The binder covers a surface of the target where a helix lies beside a strand, with small hydrophobic side chains, tyrosines and exposed backbone in the middle and charged residues around the rim. The target is a DUF5615 domain-containing protein from Gemmatimonadota, and the binder is a 72-residue minibinder. Every structure and every verdict on binding here comes from computation, not measurement.

Target sequence: MIQFLIDEDVTPKLAVVAAERGYTAYAVQYLNQKGAPDFVLRRRMLDENLTLVTGNWKDFRPMLAREGIHPGAISLPDVPRADQIRLFQTAVDYIEGSDPPLDMINTVLVLNEQGEVTQLTIP

Starting design: MTPKMRRKLAAILRVGDTIVDRPARRRGEPRGRPAPRDKEAIVNAAQAYLMDDDDVEPDDAEVLAELKRRLQ

Here is the predicted structure of the unmutated complex.
């Protein structure tokens, strides 16, 4: 069961959008972990099996490549909030439209501004 | 609570219901009470709803407190 972790570089509204689509999600900026180092949040992601939603998956690439099993990521382009919402919905549609539906394990979905999805397996 | 606050509370309660109902519906199970993890997710999503791009309004804290009380 996919759960999302919404990184600070994208709109926290994505947590609401995910909930409306039937997914548990957390916006990082509203977690009670103020001032925690980045590695604490990355550990939580792995320990709680949270699929990352971020504007820059490459910042996480070394961590993802080192893990044998990780919950994956969705990478959104640098676009306004309304477009981030639309593109996140496209990513969820892509996940659900796969046969079988994606579990995001070891998977990165990279979206461009046009809504095209590039699916990567990492490592 | 003012009518505006009641509308905000209704909206975040609806979001919370989606969070609780989804796992049970996918398994064909009856809706259960929220687990501690679900309560954290519901509060987090409510904060995202209330406080995303807007200035924090004084009544948003009260709406959030009422949500937390109902989750007890």
């Amino acid at each position: 069961m996919i759960q999302f972790l919404i990184d600070e570089d994208v709109t926290p509204k994505l947590a609401v959008v995910a909930a409306e689509r039937g997914y548990t999600a957390y916006a990082v900026q509203y977690l009670n972990q103020k001032g925690a180092p980045d590695f604490v949040l990355r550990r939580r992601m792995l320990d709680e099996n949270l699929t990352l939603v971020t504007g820059n998956w490459k910042d996480f690439r070394p961590m993802l490549a080192r893990e044998g099993i990780h919950p994956g990521a969705i990478s959104l382009p640098d676009v306004p909030r309304a477009d981030q919402i639309r593109l996140f919905q496209t990513a969820v549609d892509y996940i659900e439209g796969s046969d079988p539906p994606l579990d995001m394990i070891n998977t990165v979905l990279v979206l461009n501004e046009q809504g095209e999805v590039t699916q990567l397996t990492i490592p | 609570m003012t009518p505006k606050m009641r509308r905000k509370l209704a909206a975040i309660l609806r979001v919370g219901d989606t969070i609780v109902d989804r796992p049970a519906r996918r398994r064909g199970e009856p809706r259960g009470r929220p687990a501690p993890r679900d309560k954290e997710a519901i509060v987090n999503a409510a904060q995202a709803y209330l406080m995303d791009d807007d200035d924090v309004e004084p009544d948003d804290a009260e709406v959030l407190a009422e949500l937390k009380r109902r989750l007890q």

At the start, the binder's first helix rests Thr18 and Ile19 against target Ala19. Its second helix runs across target Tyr26, Tyr30, Pro12 and Val16, and the following loop offers Asp52 and Asp53 to target Arg81. Each step makes one or more replacements in the incumbent, the best design so far.

Step 1 combines Ile19Met, Pro23Trp and Asn44Met. Of the two designs, the better predicted binder is by far the incumbent. There, binder Ile19 and Pro23 lie against target Ala19 and Met1, while Asn44 rests on target Tyr26 and hydrogen-bonds to the backbone of target Ala27. Methionine cannot reproduce that bond, but the variant has no reliable placement, so the cause stays open.

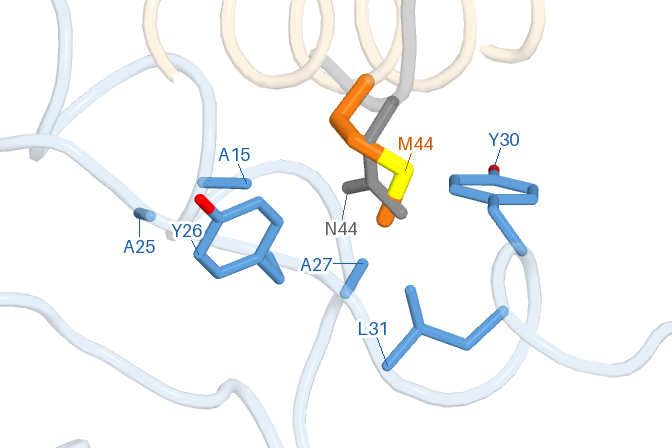
Asn44Met near target Tyr26 and Ala27, with the old side chain gray, the new one orange and target residues blue. Each close-up shows one of several predicted models, with close polar atoms joined by dashes; a bond that most other predictions lack is treated as absent in the text.

Step 2 makes Ala45Asn, and predicted affinity goes up. The alanine, on the second helix, only grazes target Val16. Asparagine reaches target Ala15 and hydrogen-bonds to the backbone of target Ala25. A few contacts elsewhere lapse, but pairing a compact amide with exposed backbone apparently outweighs them. The variant becomes the incumbent.

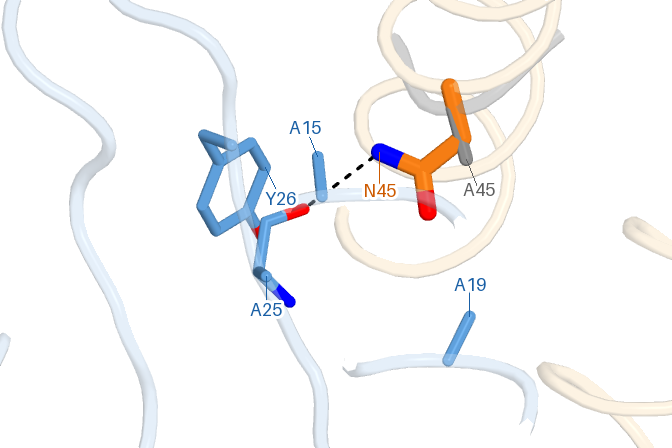
Ala45Asn beside target Ala15 and Ala25.

In step 3, grafting Asn45Trp onto the incumbent greatly loosens its predicted grip. No dependable complex emerges. The indole is probably too large for the space by target Ala15 and Ala25, and the asparagine stays.

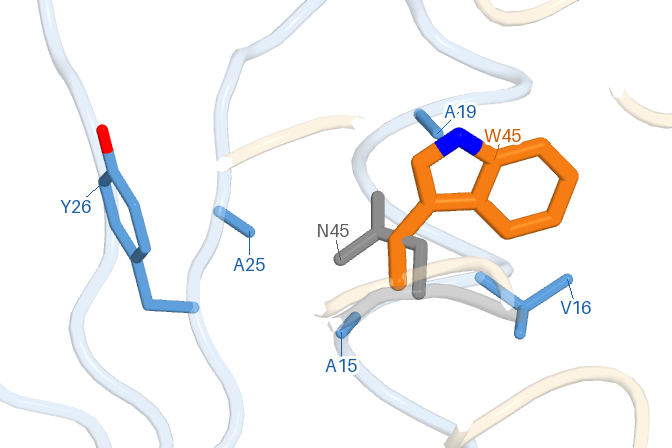
Asn45Trp among target Ala15, Val16 and Ala25.

In step 4, the Arg37Glu variant's affinity is estimated to be far lower than the incumbent's. Binder Arg37, on the second helix, forms a salt bridge with target Glu48 and a hydrogen bond with target Tyr26. The variant cannot be placed with confidence, but repulsion between the two glutamates is a plausible cause. Arginine is retained.

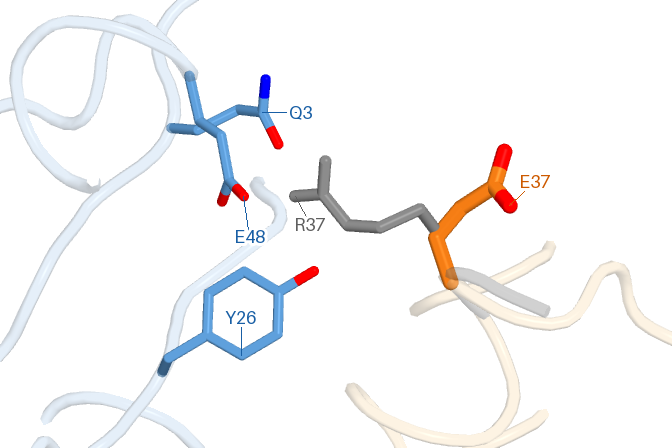
Arg37Glu with target Gln3, Tyr26 and Glu48.

When step 5 introduces Arg22Lys, Gln47Arg and Asp53Gly, the modelled complex is much weaker. In the incumbent, Arg22 hydrogen-bonds to target Thr24, Gln47 leans on target Tyr30, and Asp53 skims target Arg81. The rejected variant has no trustworthy pose, and the blame cannot be apportioned.

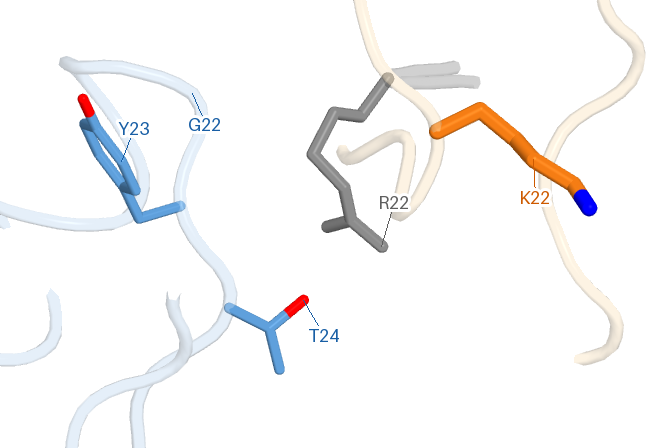
Arg22Lys near target Gly22, Tyr23 and Thr24.

In step 6, the expected effect of Val15Leu with Asp53Gly is much weaker binding. The original residues only brush target Val16 and Arg81, respectively, and the variant's placement is uncertain, so the contacts do not explain the drop. The incumbent stands.

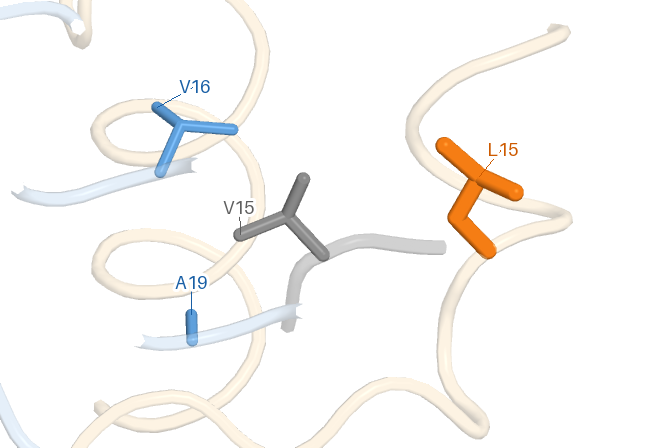
Val15Leu beside target Val16 and Ala19.

Step 7 brings Arg37Gln, Met51Phe and Asp52Ala. Between variant and incumbent, neither is the clearly better predicted binder. Binder Gln37 gives up the bridge to target Glu48 but also removes a positive charge near target Arg44. Binder Phe51 meets target Tyr30 more lightly than methionine does, while Ala52 settles against target Lys13 and bonds through its backbone to target Arg81. Losses and gains may cancel, and nothing is carried forward.

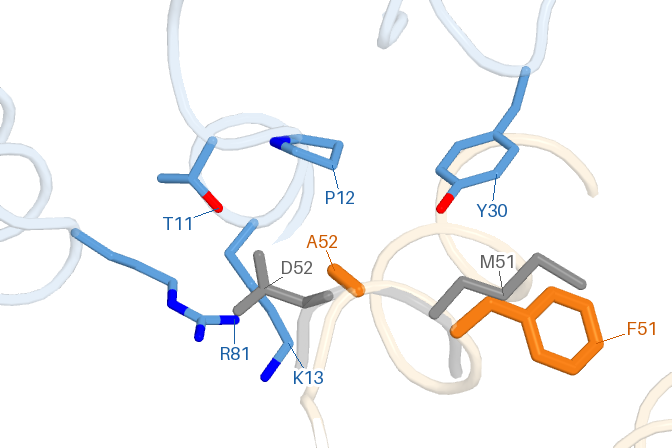
Asp52Ala and Met51Phe with target Lys13, Tyr30 and Arg81.

Step 8 tests Asp52Gly alone, and predicted affinity stays about the same. The loop aspartate has only marginal contact with target Lys13 and Arg81, and glycine is equally tentative against target Pro12, Lys13 and Tyr30. The side chain seems dispensable, though the incumbent is unchanged.

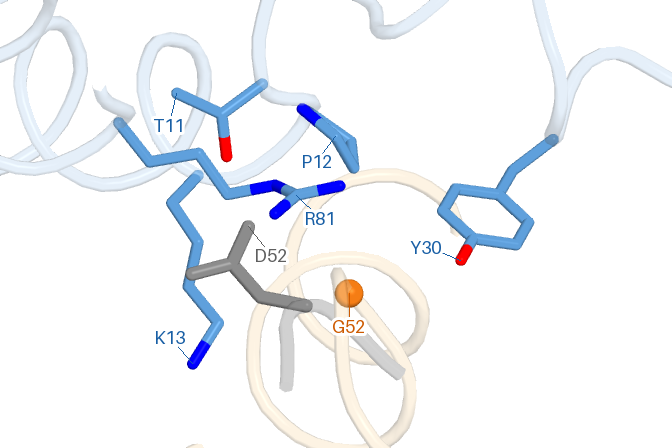
Asp52Gly near target Pro12, Lys13 and Arg81.

In step 9, grafting on Val15Leu, Ala35Thr and Asp52Gly greatly improves the predicted grip. Leucine, one carbon longer than valine, sits properly against target Val16, and binder Arg26 gains a hydrogen bond to the backbone of target Arg21. Binder loop position 35 makes no lasting contact before or after. The leucine is a tempting explanation, since Asp52Gly alone is neutral, but it also appears in the losing step 6, so context seems to matter. All three replacements enter the incumbent.

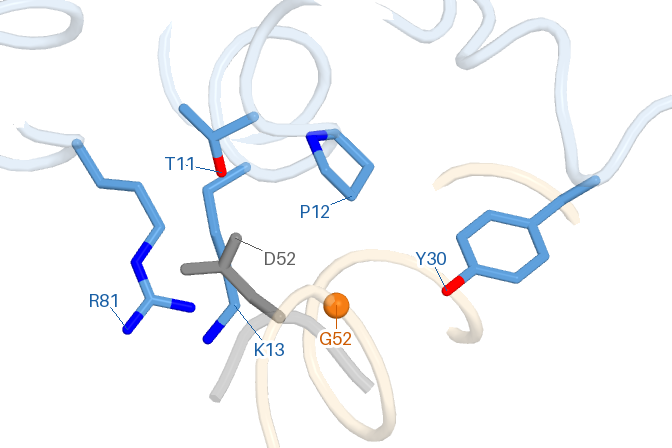
Asp52Gly with target Pro12, Lys13 and Tyr30.

Step 10 makes Lys4Arg, Asn45Met and Ala65Arg, and affinity is estimated to be lower than the incumbent's. Binder positions 4 and 65 have no steady hold on the target, which points toward position 45. Methionine there lies against target Val16 but forfeits the bond to the backbone of target Ala25, apparently a poor trade. The set is dropped.

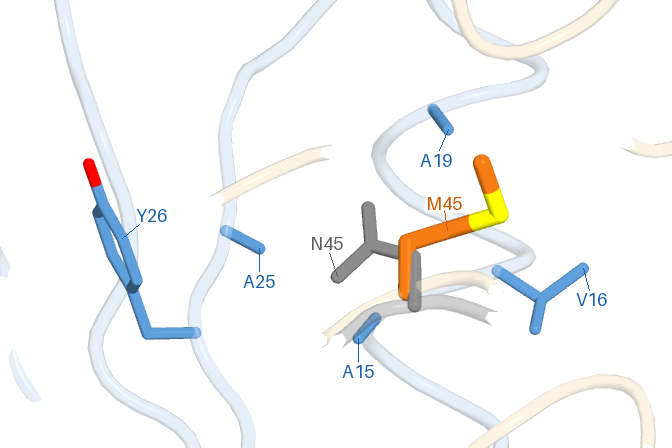
Asn45Met beside target Ala15, Val16 and Ala25.

When Arg26Tyr, Met51Ile and Gly52Asp are introduced in step 11, the computed complex is weaker. Binder Arg26, on the first helix, hydrogen-bonds to the backbone of target Arg21 and Gly22, whereas the tyrosine finds no regular partner. Nor does the restored aspartate. Binder Ile51 gains a backbone bond to target Lys13, seemingly too little compensation, and the incumbent holds.

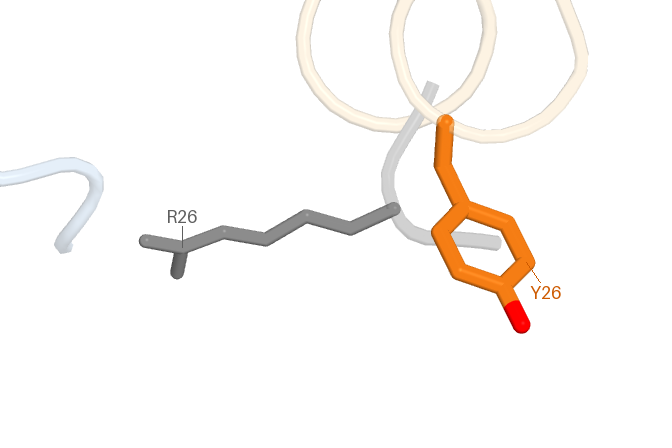
Arg26Tyr, with the old binder laid onto the new pose and no target residue near enough to draw.

In step 12, Thr18Val, Gln47Phe and Tyr49Trp are expected to weaken binding. Binder Val18 grazes target Ala19 and Glu20 as threonine does, Phe47 keeps target Tyr30 and adds target Gln33, and Trp49 preserves the contacts with target Lys13 and Val16. These contacts do not account for the decline. None of the replacements is kept.

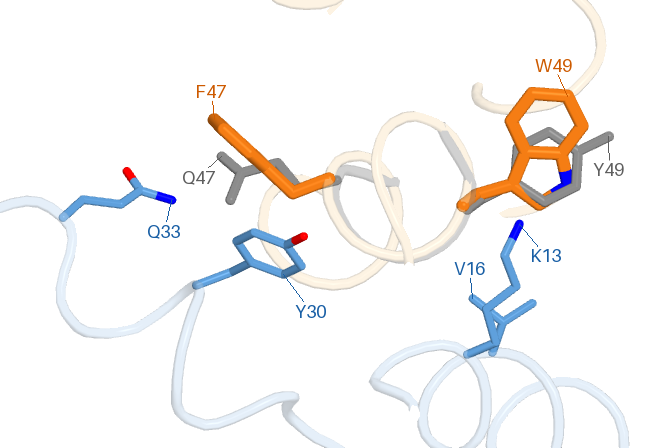
Tyr49Trp and Gln47Phe with target Lys13, Val16, Tyr30 and Gln33.

Step 13 combines Arg22Ala, Pro23Ser and Asp53Gly. Of the two designs, the better predicted binder is the variant. It surrenders the hydrogen bond from binder Arg22 to the backbone of target Glu20, along with the bonds from binder Asp53 to target Thr11 and Arg81, and all three new residues touch only lightly. However, binder Leu15 now reaches target Ala19 and Glu20, and Thr18 meets target Gly22. Smaller side chains may let the first helix seat better. This is the new incumbent.

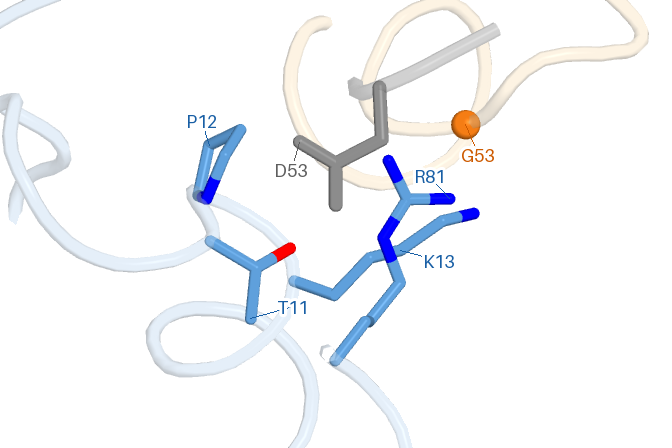
Asp53Gly near target Thr11, Lys13 and Arg81.

Step 14 pairs Arg25Tyr with Gly52Lys, and predicted affinity falls sharply. The bond from binder Arg25 to the backbone of target Gly22 disappears, and neither new side chain engages the target. The binder shifts, undoing the packing that its Leu15 and Thr18 have just gained. Either replacement could be responsible, and both are discarded.

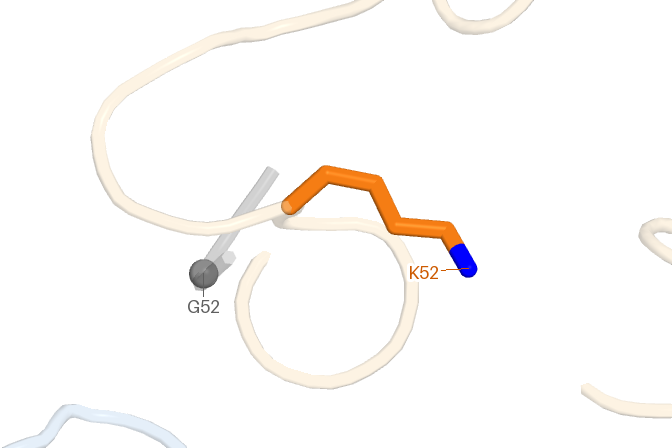
Gly52Lys, with the old binder laid onto the new pose and no target residue within drawing range.

In step 15, grafting on Leu15Phe and Asn45Tyr greatly loosens the modelled grip. Binder Leu15 spans target Val16, Ala19 and Glu20, of which phenylalanine keeps only Ala19. Binder Asn45, which now bonds to the backbone of target Ala15, gives way to a ring lying on target Val16 and Ala19. The two aromatics may crowd the same stretch of helix. The incumbent remains.

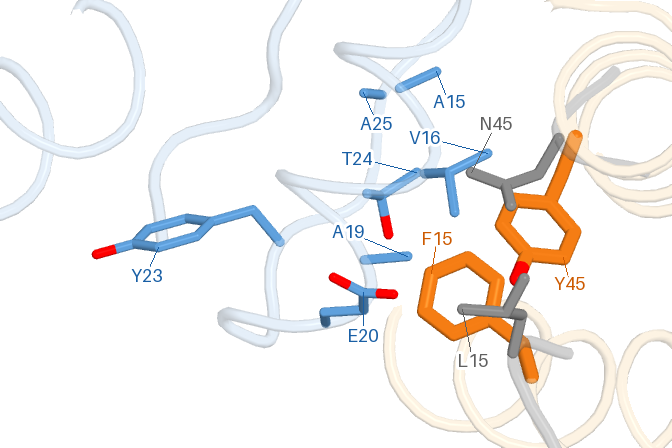
Asn45Tyr and Leu15Phe along target Ala15, Val16, Ala19 and Glu20.

Step 16 makes Ser23Asn and Met51Phe, and affinity is estimated to be higher than the incumbent's. Where serine just reaches target Thr24, asparagine rests against it and forms a hydrogen bond, and neighboring binder Ala22 meets target Tyr23. Binder position 51 bonds to target Tyr30 through its backbone with either side chain. The contacts point to Asn23, but it is not tested alone. Both replacements are carried forward.

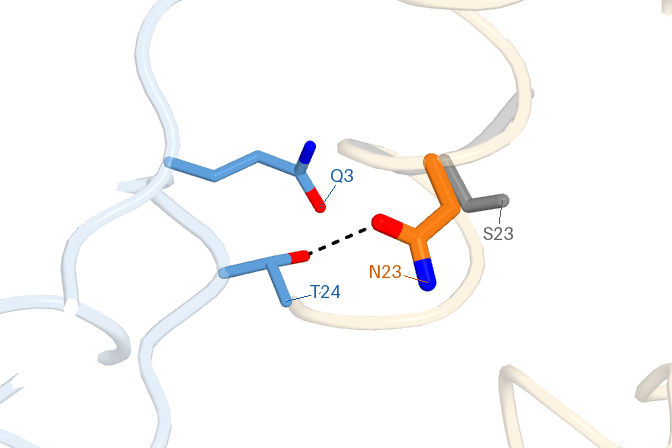
Ser23Asn with target Gln3 and Thr24.

When step 17 introduces Leu15Tyr, Asn45Phe and Phe51Met, the predicted complex is much weaker. Binder positions 15 and 51 keep their partners, but Phe45 exchanges the bond to target Ala15 for nonpolar contact with target Val16 and Ala19. Binder Thr18, Ile19 and Ala22 lose their packing, suggesting that the added bulk unseats the first helix. The variant is set aside.

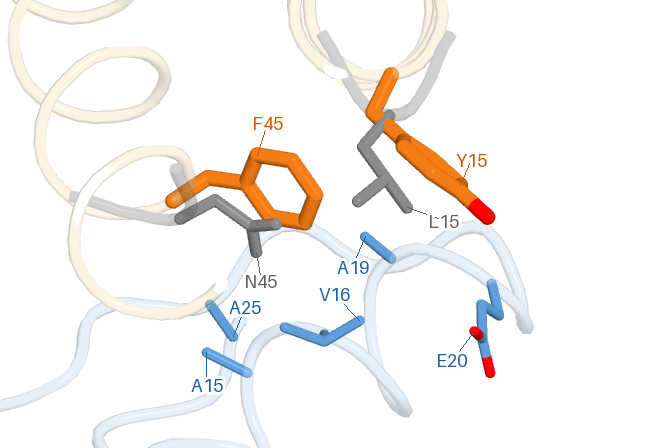
Asn45Phe and Leu15Tyr beside target Ala15, Val16, Ala19 and Glu20.

In step 18, the expected effect of Arg25Phe, Arg26Phe and Asn44Leu is far weaker binding. In the incumbent, both arginines lie against target Met1, Arg26 hydrogen-bonds to target Gln3, and Asn44 bonds to the backbone of target Ala27. The nonpolar side chains can supply neither bond, which may be why no convincing complex forms. The incumbent is kept.

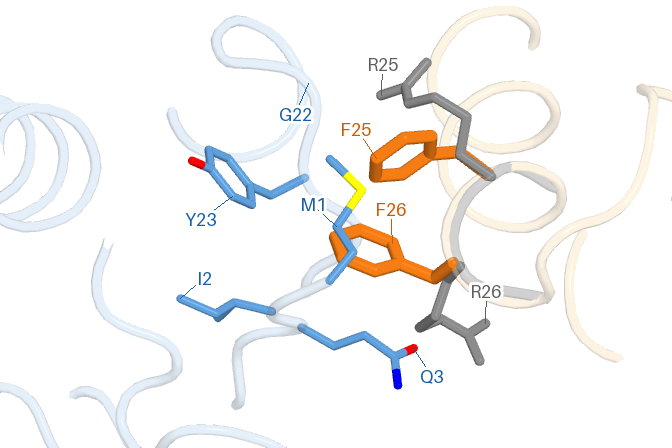
Arg26Phe and Arg25Phe near target Met1, Gln3 and Gly22.

Step 19 brings Leu15Ala, Ala22Leu and Asn45Asp. The incumbent is by far the better predicted binder of the two. With the variant's pose unresolved, only inference is possible: alanine may fall short of target Ala19 and Glu20, leucine may crowd target Tyr23, and charged aspartate cannot donate a hydrogen bond to the backbone of target Ala15.

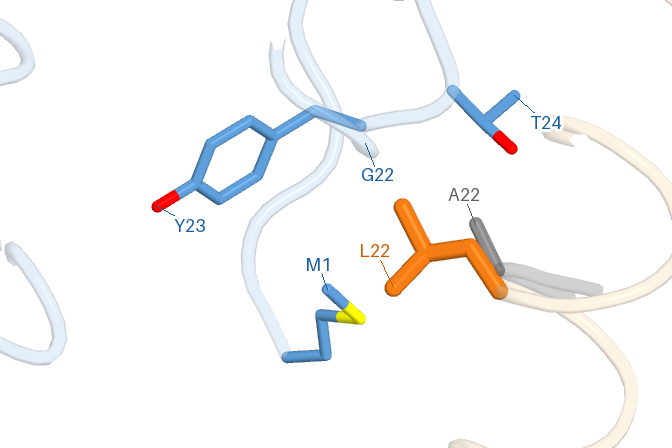
Ala22Leu with target Gly22, Tyr23 and Thr24.

The best design overall is the incumbent from step 16. It differs from the start by Val15Leu, Arg22Ala, Pro23Asn, Ala35Thr, Ala45Asn, Met51Phe, Asp52Gly and Asp53Gly, and it is predicted to bind far better, with a confidently modelled interface.

Final design: MTPKMRRKLAAILRLGDTIVDANARRRGEPRGRPTPRDKEAIVNNAQAYLFGGDDVEPDDAEVLAELKRRLQ

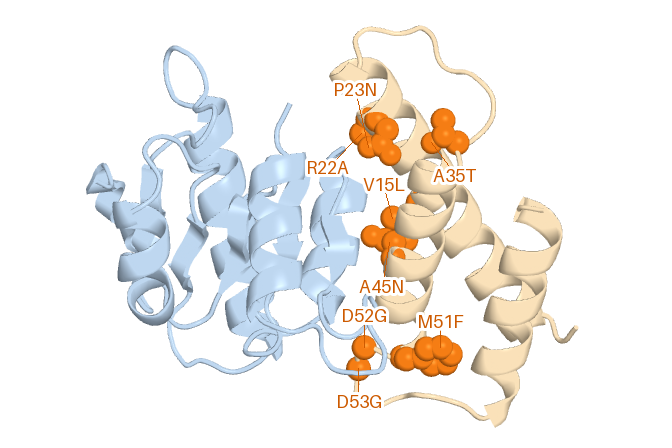
The whole final complex, with the target pale blue, the binder pale orange and the side chains that differ from the start as orange spheres.

The predictions favor a binder that meets this target's exposed backbone with compact amides. Binder Asn45 has the clearest support, since it beats alanine and tryptophan directly, and every combination that replaces it fares worse. Binder Asn44 and Asn23 play similar roles at target Ala27 and Thr24, though their evidence comes from grouped replacements. Around them, the favored packing is modest in size: binder Leu15 and Ile19 on the target helix, Ala22 on target Tyr23, Ala41 on target Tyr26, and Gln47 and Ala48 on target Tyr30, with binder Tyr49 covering target Val16.

At the rim, the preferred design pairs binder Arg37 with target Glu48, Glu40 with target Arg44, and Asp54 with target Arg81. It keeps its Arg25 and Arg26 by the target's amino terminus, and glycine suffices at its loop positions 52 and 53. The predictions argue against a negative charge at binder position 37 and bulk at 45, and, less certainly, against aromatic rings at 15, 25 and 26 or a nonpolar side chain at 44.